Interviewer: The target is acyl-coenzyme A thioesterase THEM4 from Aeromonas: MISHARCMVCGIHNPDSLGIRFYQGEEGATEGLFIADERHQGYSDILHGGMTSTLLDAVMTHALLQRGIRGLTAELTVRFIAPIDIGSKVALSARIVDQRRGIYRLNAVASVGGIIVAKASAKFIKPKANDSAVAP

The starting nanobody, numbered sequentially along its chain, is: EVQLVESGGGLVQPGGSLRLSCAASGFTFEYYAFSWVRQAPGKGLEWIGRIDGQGSKKYNPSLQSLVTISRDNSKNTLYLQMNSLRAEDTATYYCARHNLITQELAYWGQGTTVTVSS

The two are predicted to dock like this:
């Protein structure tokens, strides 16, 4: 069984975690809130694009976890629309857009003040039971 | 629960001014963009304008000289200032919050009615 207790984004047992709580939002979406911190900047005063990608992956992962699905990211595509300034209040939102035979496709957005600043699409794959099983 | 409550409507004479308010609760206000929309009796919805969490505004070009949208994030309140009102501005005025993913107006207030009449 794959544990998220020590996740770098949401794990309550990881002292370096961002501590972001993801919740079921509107119209079946999973949402989370984040404040861009200088500790995660890339270029001066701008959130590192890798951190934006991590946050988008996390909100999509939680869209599956909230439905009891333990999926692993197989593909992640991020479109960076605008830079995210340090200090910005970033809203994350994700939804499942398709699922077939243990393959899940999700979309997510990051927004500042309600304006989309990054988008993601991803493919998640549910591990096979005999490849990742915990004892019965 | 997401709530948007408009107020400030009423009867006003032609040429007058009116400021509408929209009080928001149940969510973190500054993370969202909002629009004002109106509906005249027997007519469809007419978009007035949008304001984002940083205060940037966009207006319906046909109305932009007549209205000003603002927000006060410390009070969780949106405002619509209307000037030089005419009978054709008689309508129910709504505030609405944009959905983060689709950008569509997902949550609406109940509206406040403005009547412009002698």

Designer: All structures and effects here are computed predictions, not measurements.

Interviewer: Would the Y31E candidate bind less well than the starting sequence?

Designer: Yes, it is predicted to bind less well. The binder's Tyr31, in CDR1, rests against target Leu33, Lys89, Val90 and Ala91 and makes a backbone hydrogen bond with Gly114. Glutamate yields no reliable pose, perhaps because a charge suits this largely nonpolar patch poorly.

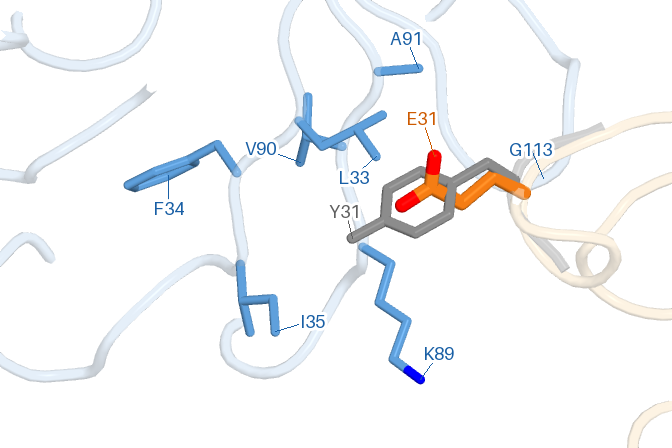
Y31E overlaid on the parent pose near target Leu33, Lys89 and Ala91, with the old side chain gray, the new orange and target residues blue. These views use one predicted model apiece and draw its polar contacts as dashes; some don't hold up in repeat predictions, and the text doesn't count them.

Interviewer: Does A33I hurt or help?

Designer: It hurts predicted binding. Ala33 in CDR1 sits against target Gly114, and the isoleucine candidate cannot be placed confidently. There may be too little room for a branched side chain.

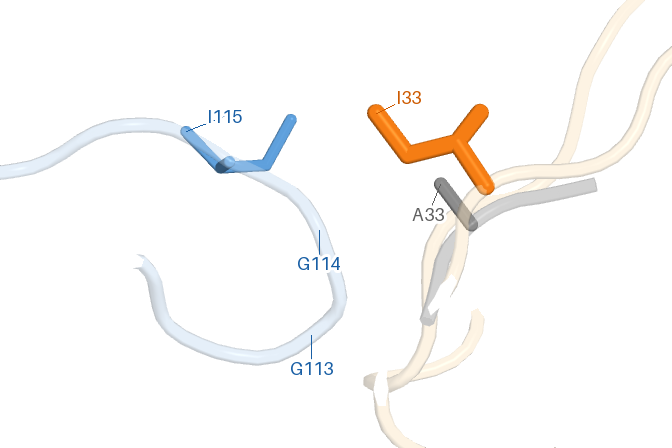
A33I beside target Gly113, Gly114 and Ile115.

Interviewer: Which binds more tightly, G53R or the parent sequence?

Designer: The parent sequence, as modelled. Gly53 in CDR2 forms a backbone-to-backbone hydrogen bond with target Gly113. Arginine leaves the pose uncertain, possibly because its bulk obstructs that close approach.

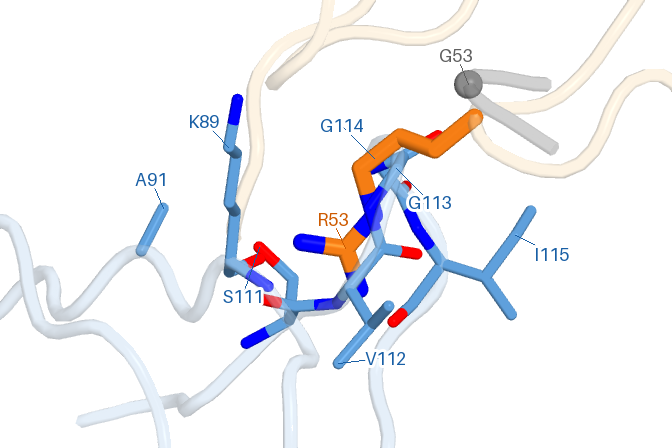
G53R overlaid on the parent pose near target Val112, Gly113 and Gly114.

Interviewer: How does Y31D bind compared with the parent sequence?

Designer: More weakly, by prediction. No dependable arrangement replaces the tyrosine's contacts around target Leu33 and Ala91. Like glutamate, aspartate is probably costly to shield from water there.

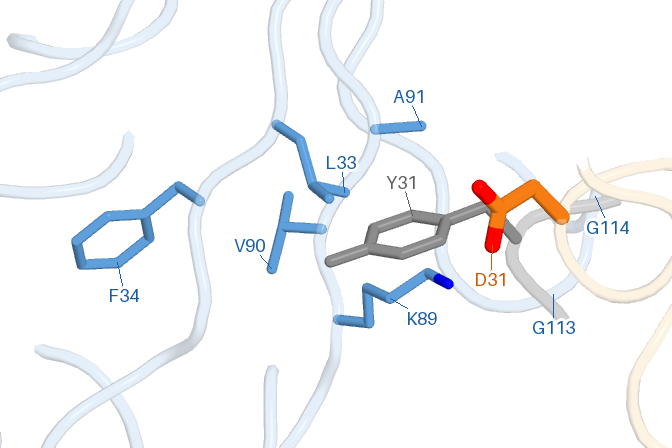
Y31D near target Leu33, Lys89, Val90 and Ala91.

Interviewer: What does the Y107N swap do to binding?

Designer: Predicted binding becomes weaker. Tyr107 in CDR3 lies against target Glu26, whereas asparagine gives no trustworthy pose. The small amide may be unable to replace the ring's broad surface.

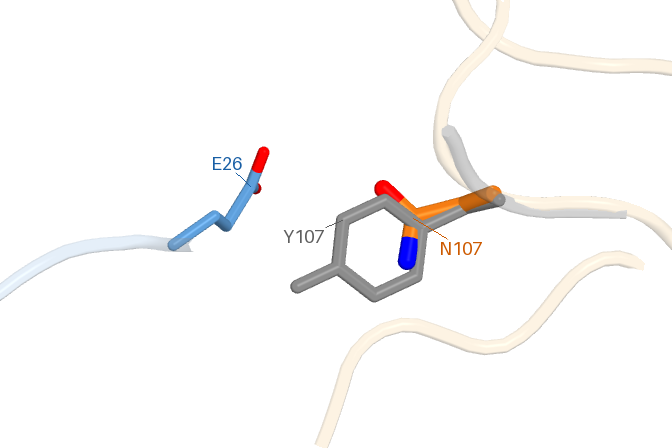
Y107N overlaid on the parent pose beside target Glu26.

Interviewer: Is I101L worse at binding than the parent sequence?

Designer: No, it is predicted to be far better. Ile101 in CDR3 touches Ser93, Ala94 and Arg95 on a target strand. Leucine keeps Ser93 and Arg95, gives up Ala94, and reaches Ala108 and Val109 on another strand. Branching farther from the backbone apparently fits this surface better. I101L joins the parent sequence.

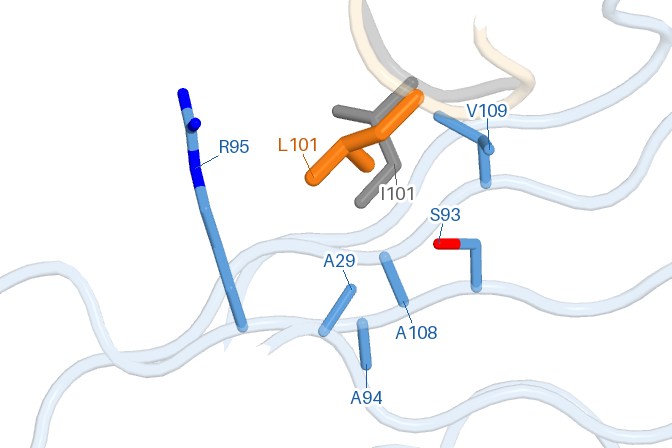
I101L near target Ser93, Ala94, Arg95, Ala108 and Val109.

Interviewer: Would Q103L bind less well than this new parent sequence?

Designer: Yes, far less well in the prediction. Gln103 in CDR3 hydrogen-bonds to the backbone of target Gly114 and leans on Ile116. Leucine's side chain cannot form that bond, which may explain why no convincing pose emerges.

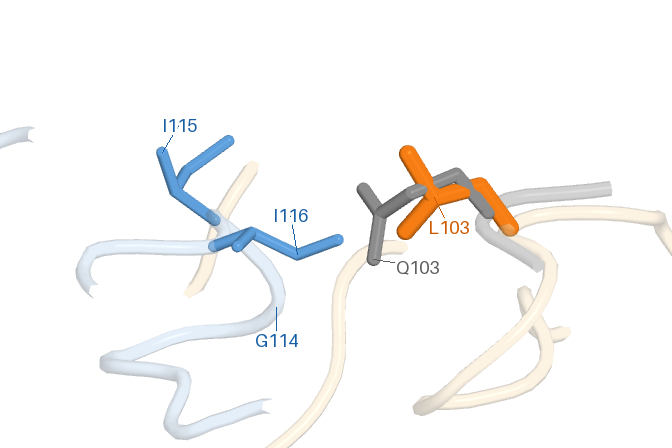
Q103L beside target Gly114, Ile115 and Ile116.

Interviewer: Does G53H help or hurt?

Designer: It hurts modelled binding badly. Glycine's backbone bond to target Gly113 gives way to an uncertain placement. A ring may crowd this spot, or the loop may need glycine's flexibility.

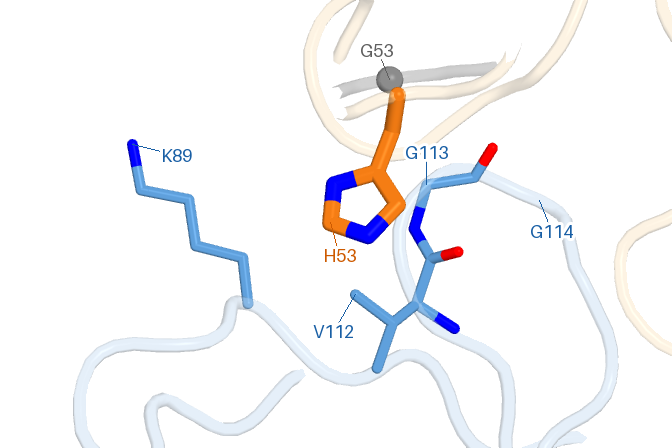
G53H overlaid on the parent pose near target Lys89 and Gly113.

Interviewer: Between Y31V and the parent sequence, which binds more tightly?

Designer: Neither; their predictions look equivalent. Valine retains target Lys89, Ala91 and the backbone bond to Gly114, but loses Leu33 and Val90. The binder's Ala33 and Gln103 also lose their contacts with target Gly114. Given the acidic swaps, nonpolar character seems to matter more here than the ring. The parent sequence keeps tyrosine.

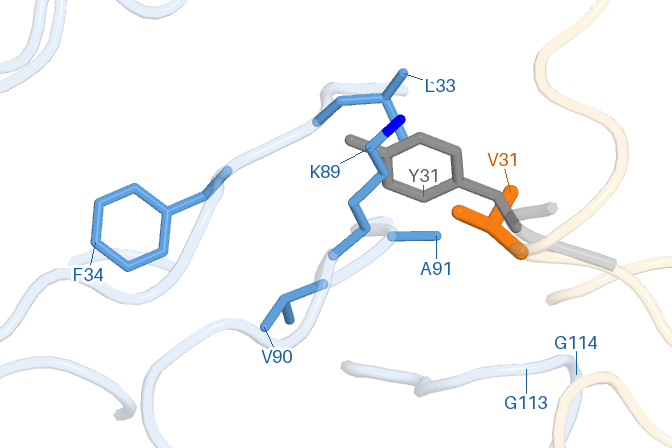
Y31V near target Leu33, Lys89, Ala91 and Gly114.

Interviewer: How does Q103I compare with the parent sequence?

Designer: It is expected to bind far more weakly. Isoleucine still touches target Ile116 but lacks the hydrogen bond to Gly114. Both nonpolar swaps suggest that glutamine's polar amide matters, although Y31V loses the same bond without evident cost, so the bond alone may not explain it.

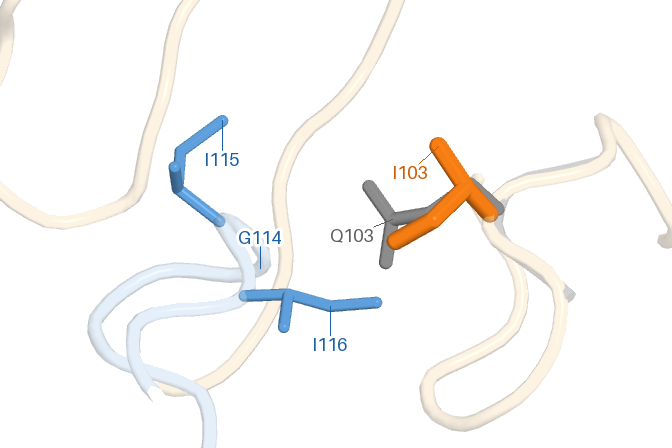
Q103I beside target Gly114, Ile115 and Ile116.

Interviewer: What consequence does R97F have?

Designer: Computed binding becomes far weaker. Arg97 in CDR3 forms a salt bridge with target Glu26, and the phenylalanine candidate has no reliable placement. Either the lost charge or the rigid ring could be responsible.

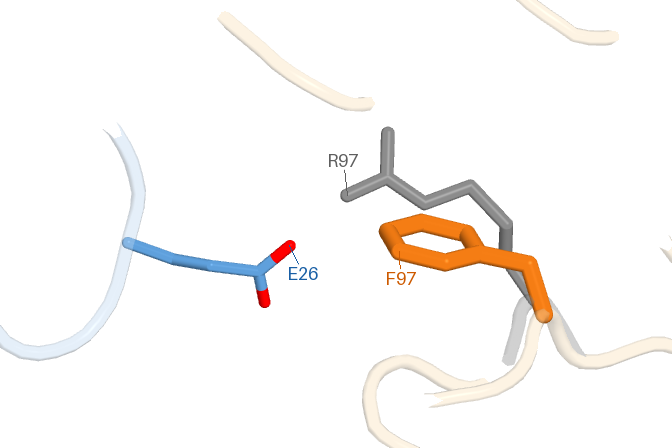
R97F overlaid on the parent pose beside target Glu26.

Interviewer: Is G53L a worse binder than the parent sequence?

Designer: Yes, far worse by prediction. No credible pose preserves the backbone bond to target Gly113. Since a nonpolar residue also fares poorly, size or backbone shape looks more important than charge.

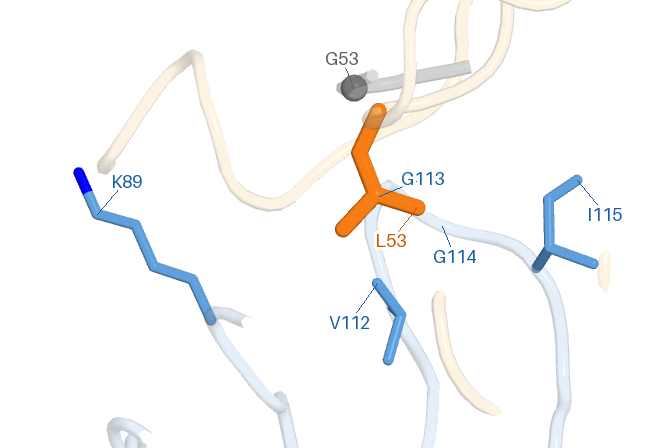
G53L overlaid on the parent pose near target Val112, Gly113 and Ile115.

Interviewer: Would N99D bind less well than the parent sequence?

Designer: No, it is predicted to bind better. Asn99 in CDR3 hydrogen-bonds to target Glu26, while aspartate instead forms a salt bridge with target Arg95. The binder's Arg97 loses its bridge to Glu26, but framework Val2 now touches that glutamate, and Leu101 gains target Ala94. The new charge pair and packing plausibly outweigh the loss. N99D is carried forward.

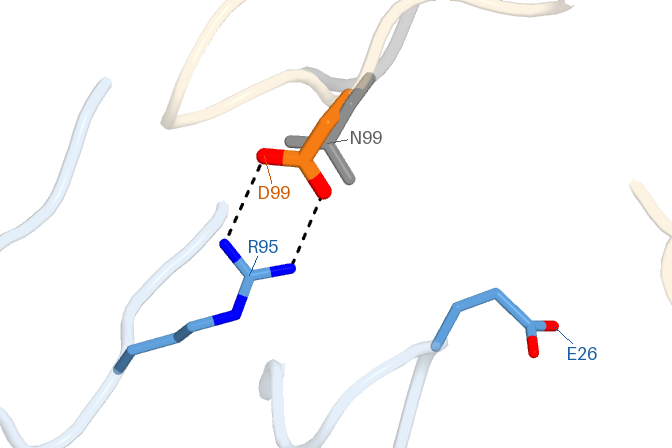
N99D with target Glu26 and Arg95.

Interviewer: Does G53K hurt or help?

Designer: It sharply hurts predicted binding. Where glycine bonds to the backbone of target Gly113, lysine leaves the pose unresolved. Even a flexible side chain appears hard to accommodate.

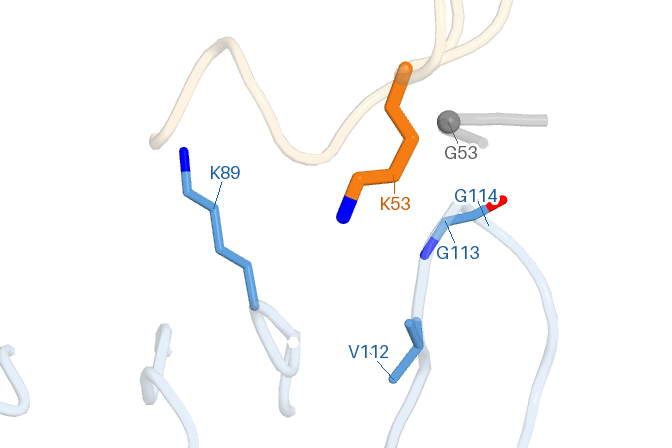
G53K near target Lys89, Val112 and Gly113.

Interviewer: Which binds more tightly, T28P or the parent sequence?

Designer: The T28P candidate, as modelled, so the swap is kept. Threonine and proline at this CDR1 position both rest on target Leu33, so the contacts do not explain the gain. Proline might steady the loop by restricting its backbone.

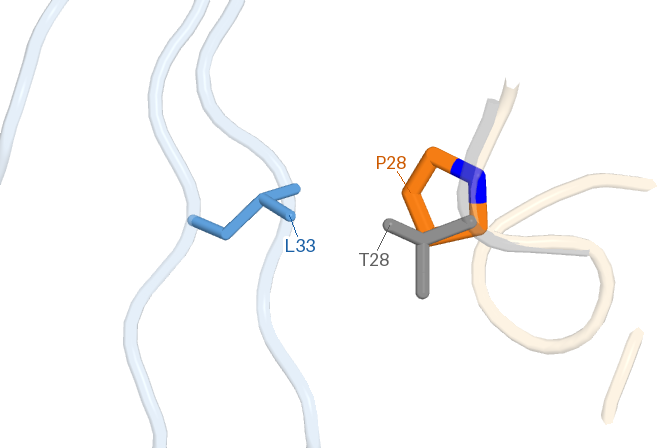
T28P beside target Leu33.

Interviewer: Which design is best overall?

Designer: The one combining T28P, N99D and I101L. It is predicted to bind far better than the start, with moderate confidence in its interface. Its sequence is: EVQLVESGGGLVQPGGSLRLSCAASGFPFEYYAFSWVRQAPGKGLEWIGRIDGQGSKKYNPSLQSLVTISRDNSKNTLYLQMNSLRAEDTATYYCARHDLLTQELAYWGQGTTVTVSS

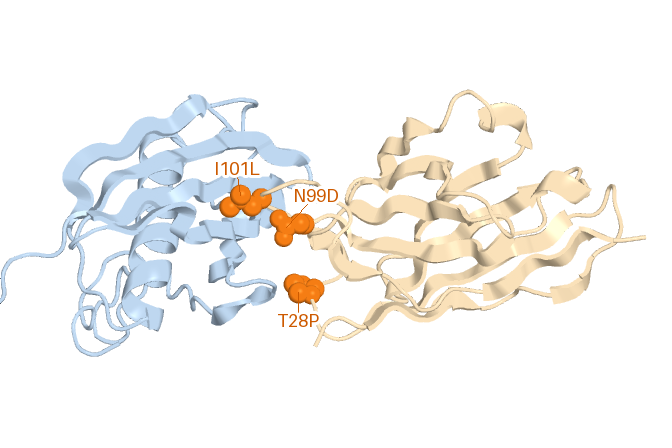
The final complex, with the target pale blue, the binder pale orange and the side chains changed by T28P, N99D and I101L as orange spheres.

Interviewer: What does this target want from a binder?

Designer: The predictions favor close packing across its strands, supported by specific polar contacts. In CDR3, that means leucine at 101 reaching target Val109, aspartate at 99 pairing with target Arg95, and glutamine at 103 meeting target Gly114 and Ile116. They also favor keeping binder Tyr107 against target Glu26, and Arg97 over phenylalanine, though its salt bridge is absent from the final design.

In CDR1, they favor proline at 28 against target Leu33, and tyrosine or valine at 31 against Lys89 and Ala91. Beside the target's Gly113 and Gly114 loop, they prefer the binder's small Ala33 and Gly53. They argue against bulk at those two positions, acids at 31, nonpolar replacements at 103 and asparagine at 107.